Client: A tyrosine on one of the target's loops meets several side chains of my starting nanobody. The target is a YdhG-like domain-containing protein from Gammaproteobacteria.

Target sequence: MKGNDTLDLISIANSLEEFIQTCVPDSTKVSKYGGALFTLKPEEKEGQFCGVFIYSAHVQLSFSNGPQLKDERRVLSGSGKSRRHINFKDIDTIDYDYLKDLICQAALL

Starting nanobody: QVQLVESGGGLVQPGRSLRLSCAASGYSDDFGVMAWYRQAPGKQRELVASIGILGSPDYADSVKGRFTISRDNGKNTVYLQMNSLKPEDTAVYYCNVGLDEYWGQGTQVTVSS

Modelled complex:
Amino acid sequence: MKGNDTLDLISIANSLEEFIQTCVPDSTKVSKYGGALFTLKPEEKEGQFCGVFIYSAHVQLSFSNGPQLKDERRVLSGSGKSRRHINFKDIDTIDYDYLKDLICQAALL
Amino acid sequence: QVQLVESGGGLVQPGRSLRLSCAASGYSDDFGVMAWYRQAPGKQRELVASIGILGSPDYADSVKGRFTISRDNGKNTVYLQMNSLKPEDTAVYYCNVGLDEYWGQGTQVTVSS
Repeated sequence: MKGNDTLDLISIANSLEEFIQTCVPDSTKVSKYGGALFTLKPEEKEGQFCGVFIYSAHVQLSFSNGPQLKDERRVLSGSGKSRRHINFKDIDTIDYDYLKDLICQAALL
Repeated sequence: QVQLVESGGGLVQPGRSLRLSCAASGYSDDFGVMAWYRQAPGKQRELVASIGILGSPDYADSVKGRFTISRDNGKNTVYLQMNSLKPEDTAVYYCNVGLDEYWGQGTQVTVSS
């Protein structure tokens, strides 16, 4: 397994997953798609609100109902009907205060 | 443009094995999770197995212990080894990358006496 780049991506993913759990303590983490999905209703697809997925060169935070989120700083990417995401290559670029707002909005949908 | 080409399907007797392959081409160098789904007639498409870039596989309960997903990142290829096949495994099997973004055309697997 390759060293620093892989370890950096794992560290970013772990930080995001721990942060989501802190923001939404009642949520359940479900392993799926080689990553982590967070849901308030683990038996239903409708309860999934975000997930963390490792790519080859970044970690993606994906929101299941992205277009419904209020994103004043316009940090969300994606052109699909339902999913929007933020890609992180460096743990120092995570704006946790803004991210908390997005995560809490997603969990209330 | 991204193309996903599945191969390895066919007609087999119960208890036999098949190995599916899916080669990805035209894909960018930022590559993530790969998965196999299946869809039987009259049923919804269901996840069979997924595997992340770091090789952490996950399986549907109905296939655990019988199916093995693997990937070769150097070839952008994902595999599904299907052992101890049952008639219930009959379906079109689809390769998938990028969560809901890219899908293959599907390969038929038929398990019948």

Consultant: That is target Y33, numbering each chain sequentially, without an antibody scheme. Binder V33, L47, S50 and L99 lie against it, while CDR1 hydrogen-bonds to the target loop around S56. All structures and binding effects here are computed, and none is measured.

Client: Every mutation is in the binder, and each mutant is compared with the incumbent, the best design so far. How does V to W at position 33 affect binding?

Consultant: Predicted binding suffers badly. This CDR1 valine rests against target Y33, and with tryptophan no reliable complex emerges. The large ring probably lacks room.

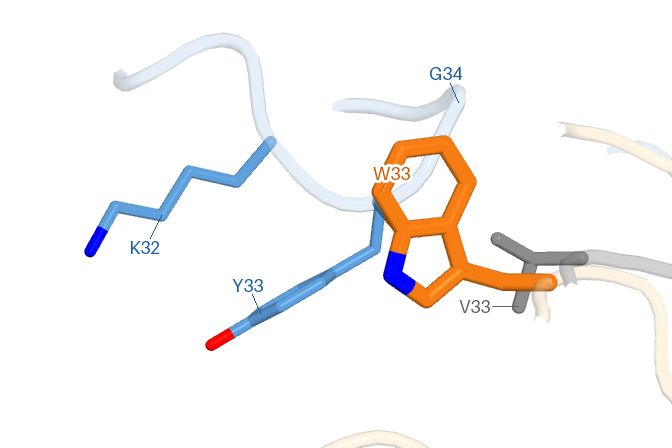
V to W at position 33 near target K32, Y33 and G34, with the old side chain gray, the new one orange and target residues blue. These views use one predicted model apiece and draw its polar contacts as dashes; the discussion ignores those that don't recur across predictions.

Client: Is G to D at position 32, with D to E at position 100, a gain or a loss?

Consultant: A large predicted loss. G32 in CDR1 grazes target I54 and Y55, and D100 in CDR3 touches target R83. The mutant has no dependable placement, and this pair alone cannot say which mutation is responsible.

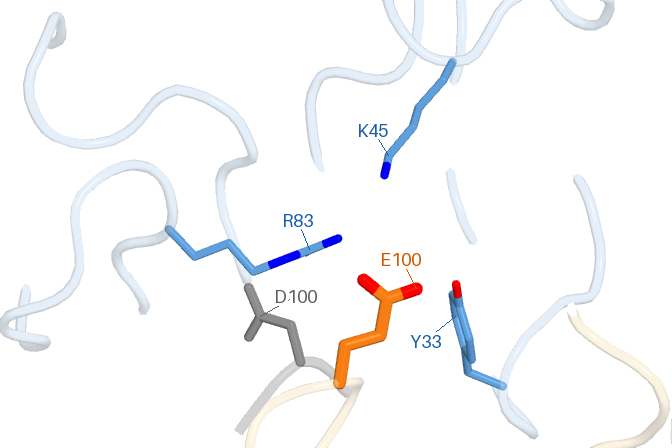
D to E at position 100, laid onto the earlier pose, with target Y33, K45 and R83.

Client: Imagine only G to R at position 52. How does affinity compare?

Consultant: It is expected to be much lower. This CDR2 glycine just brushes target G34, and with arginine the binding mode becomes uncertain. Two glycines can approach closely, so a long, charged side chain may not fit.

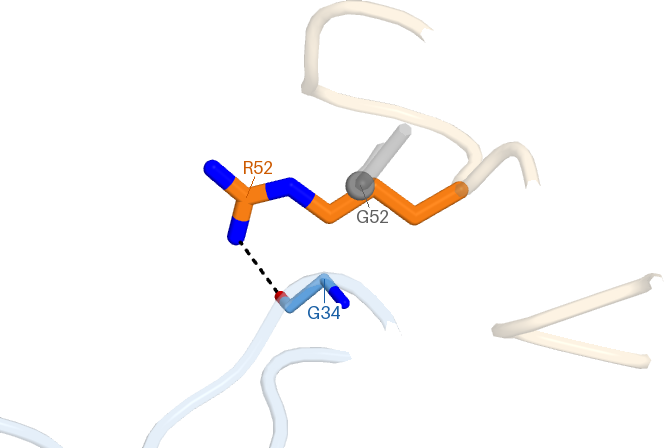
G to R at position 52, near target G34.

Client: What does G to D at position 32 do alone?

Consultant: It is strongly unfavourable in the prediction, again without a trustworthy pose. Aspartate adds bulk and charge beside target I54 and Y55. It suffices to sink the earlier pair, leaving the effect of glutamate at 100 unknown.

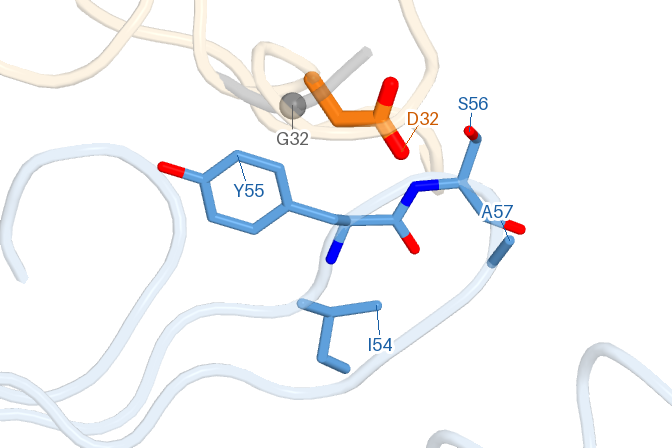
G to D at position 32, laid onto the earlier pose, with target I54, Y55, S56 and A57.

Client: How would you label V to A at position 33 with G to D at position 98?

Consultant: A large predicted gain, making this the incumbent. Alanine keeps the contact with target Y33. In CDR3, glycine only skims target Y55, whereas aspartate lies against it and forms a hydrogen bond, a natural pairing of carboxylate and tyrosine hydroxyl. Binder D58 also reaches target K32. Either mutation, or both, could account for the gain.

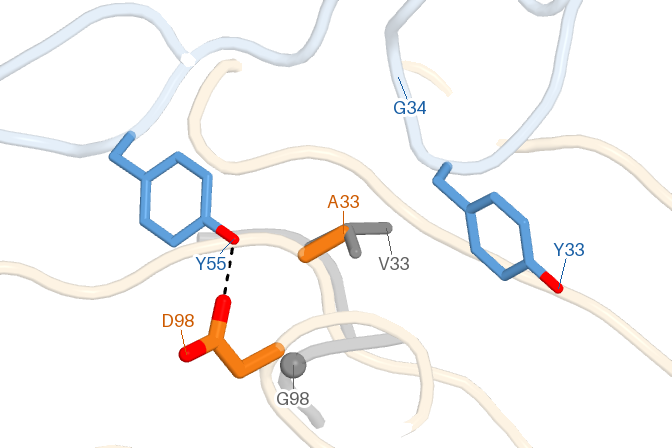
V to A at position 33 and G to D at position 98, with target Y33, G34 and Y55.

Client: Suppose we add S to M at position 50 and I to T at position 53, both in CDR2.

Consultant: Modelled affinity falls far below the incumbent's. S50 touches target Y33 and hydrogen-bonds to its backbone, while I53 lies across target I54, Y55 and S56. The mutant cannot be placed with confidence. Methionine lacks the hydroxyl and threonine offers less nonpolar surface, so either could be at fault.

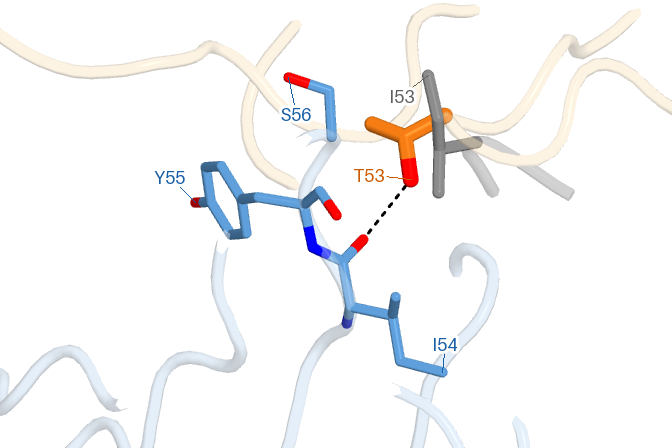
I to T at position 53, with target I54, Y55 and S56.

Client: What is the effect of G to N at position 32?

Consultant: Computed binding suffers heavily, and the pose is again unresolved. Asparagine is uncharged, so charge alone seems not to explain the aspartate result. The spot beside target I54 and Y55 may be too tight, or the loop may need glycine's backbone freedom.

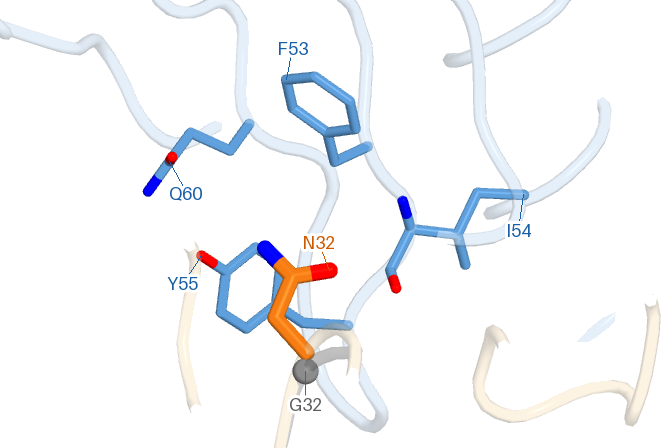
G to N at position 32, laid onto the earlier pose, with target F53, I54, Y55 and Q60.

Client: Gain, loss or neutral for F to Q at position 31?

Consultant: A predicted gain, and it is carried forward. Both residues hydrogen-bond to target S56 through their CDR1 backbone, so the contacts do not explain the improvement.

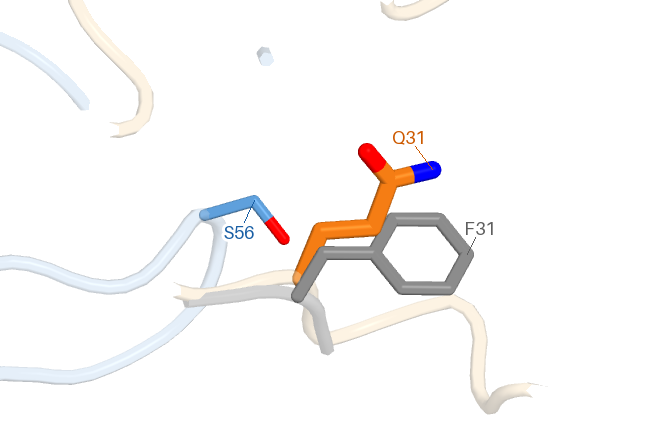
F to Q at position 31, with target S56.

Client: Picture the incumbent with A to P at position 33.

Consultant: Expected affinity is higher, so proline stays. Alanine touches target Y33, while proline touches both Y33 and Y55, and binder A35 now meets Y33 too. Proline's compact ring often sits well against aromatic rings, and it may also stiffen CDR1 in a useful shape.

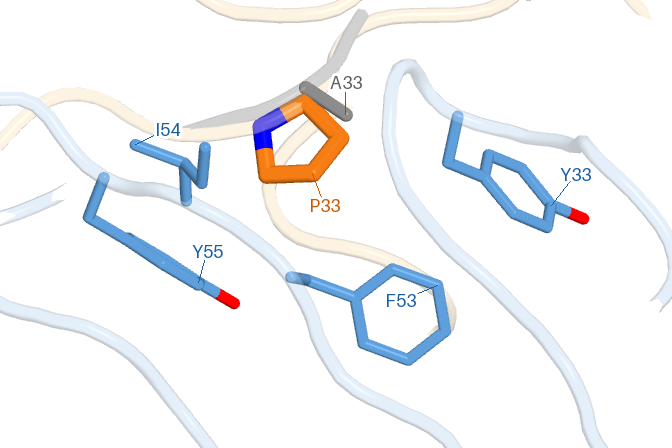
A to P at position 33, with target Y33, F53, I54 and Y55.

Client: How does binding respond to D to Y at position 98?

Consultant: Unfavourably, by prediction. Tyrosine still leans on target Y55 but gives up aspartate's hydrogen bond to it. Binder D30 gains one to target S56, apparently without compensating. This suggests that the polar link at 98 matters more than added bulk.

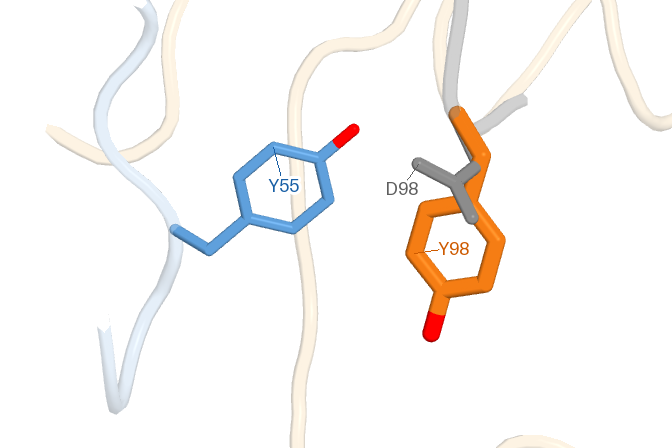
D to Y at position 98, with target Y55.

Client: Which label fits P to R at position 33?

Consultant: A large computed loss. Arginine keeps target Y33 but loses Y55. Binder A35 also parts from Y33, framework Y37 loses its hydrogen bond to that tyrosine, and framework L47 leaves target K32. The long side chain seems to unsettle the surrounding fit.

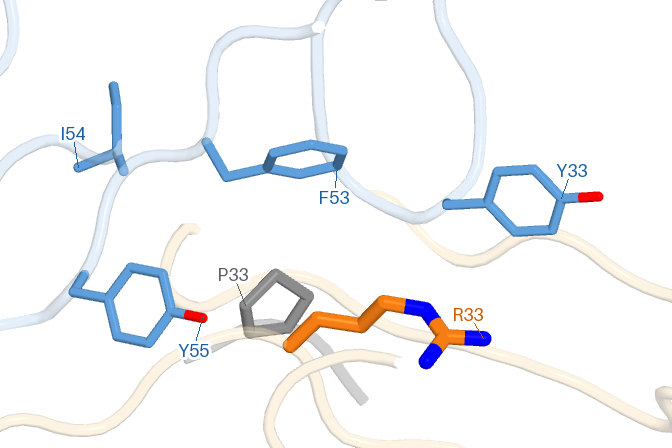
P to R at position 33, with target Y33, F53, I54 and Y55.

Client: Where would affinity stand with G to I at position 32?

Consultant: Far below the incumbent's, in the model. Isoleucine makes fuller contact with target Y55, and binder N96 and the L99 backbone gain hydrogen bonds to target Y33. But binder D29 loses its backbone bond to target S56, and D30 loses both its bond and its packing with target A57. A side chain at 32 plausibly displaces CDR1, whether charged, polar or nonpolar.

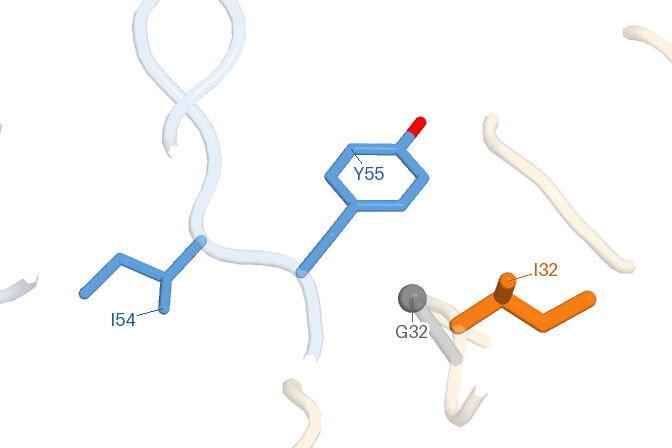
G to I at position 32, with target I54 and Y55.

Client: How would you characterise I to L at position 51?

Consultant: Predicted binding suffers. Either residue at this CDR2 position makes only glancing contact with target Y33 and G34. The mutant even adds a backbone hydrogen bond from binder G52 to target Y33, and a contact from binder L54 to target I54. The contacts leave this loss unexplained.

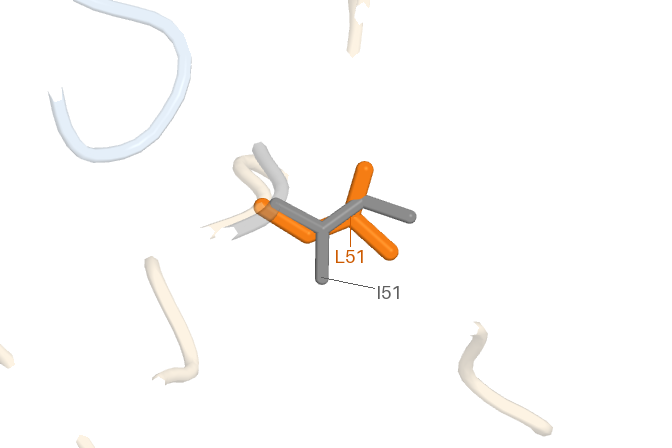
I to L at position 51, with no target residue near enough to draw.

Client: And the label for P to V at position 33?

Consultant: A large predicted loss. Restoring the starting valine keeps target Y33 but drops Y55, and binder A35 and Y37 lose their links to Y33. Valine is close to proline in size, so shape and backbone constraint probably count here, along with compactness.

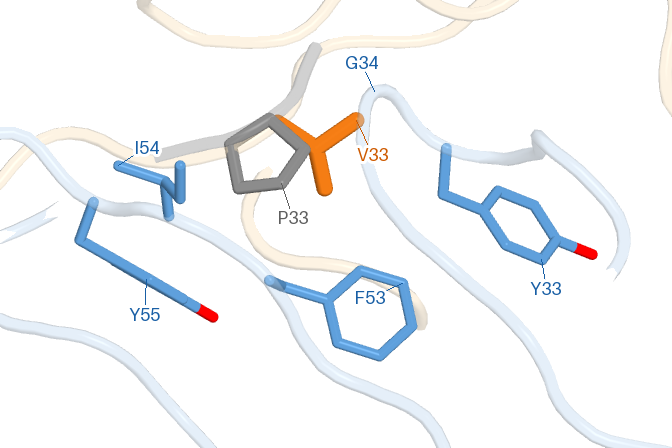
P to V at position 33, with target Y33, G34, F53, I54 and Y55.

Client: Imagine the only difference is L to M at position 99.

Consultant: Expected affinity is roughly unchanged, and the incumbent keeps leucine. Both side chains reach from CDR3 to target Y33, F53 and R83, although with methionine, binder L47 slips off Y33. This largely aromatic patch seems to accept either nonpolar residue.

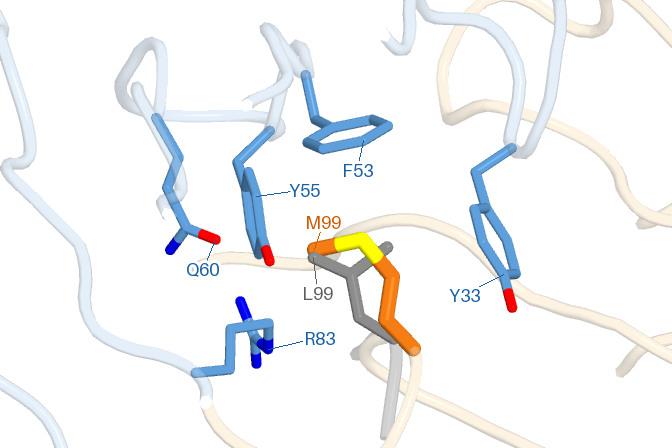
L to M at position 99, with target Y33, F53, Y55, Q60 and R83.

Client: What does D to Q at position 29 do to binding?

Consultant: Predicted binding is essentially unaltered, so aspartate remains. Its backbone hydrogen bond to target S56 disappears, and glutamine finds no lasting contact. That bond appears dispensable by itself.

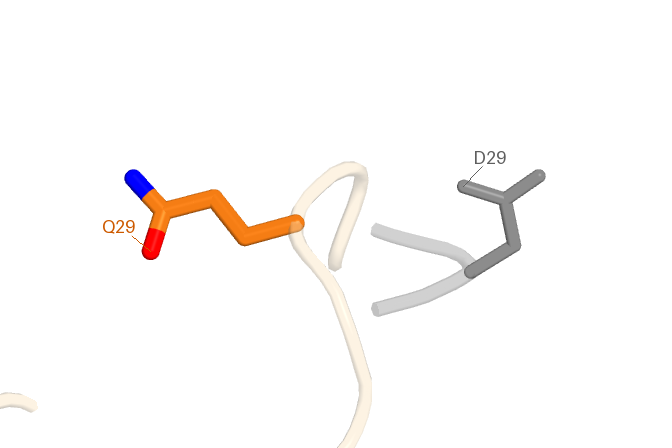
D to Q at position 29, with the old binder laid onto the new pose and no target residue near enough to draw.

Client: Which design is best overall?

Consultant: The one carrying F to Q at position 31, V to P at position 33 and G to D at position 98. It is predicted to bind far better than the start, with a confidently modelled interface.

Final sequence: QVQLVESGGGLVQPGRSLRLSCAASGYSDDQGPMAWYRQAPGKQRELVASIGILGSPDYADSVKGRFTISRDNGKNTVYLQMNSLKPEDTAVYYCNVDLDEYWGQGTQVTVSS

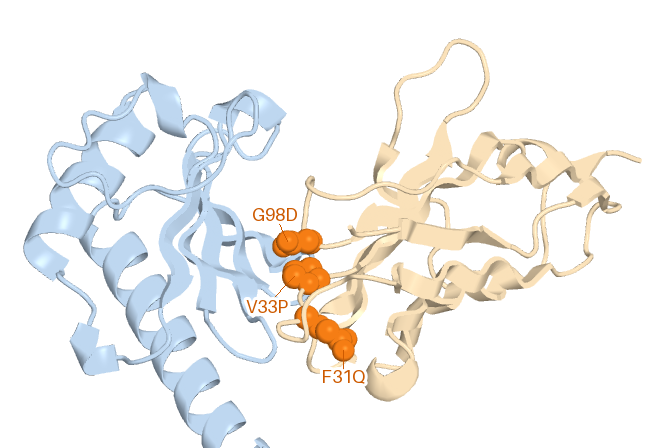
The whole final complex, with the target pale blue, the binder pale orange and side chains that differ from the start as orange spheres.

Client: So what does this target want from a binder?

Consultant: The predictions favor a close fit around target Y33 and Y55. That means binder proline at 33 touching both, aspartate at 98 hydrogen-bonding to Y55, and leucine or methionine at 99. Binder A35 and L47 help enclose Y33, while Y37 and S50 supply hydrogen bonds.

Around that core, binder D30 and the backbone at 31, where glutamine is preferred to phenylalanine, hold the target loop from S56 to H58. Nonpolar I53 covers target I54 to S56, and L54 meets the helix at target T6 and I10. Acidic D100 and E101 form salt bridges with target R83, though their contribution is not isolated.

The predictions favor keeping glycine at 32 and 52 and isoleucine at 51. They argue against tryptophan, arginine or valine at 33, tyrosine at 98, and methionine at 50 combined with threonine at 53.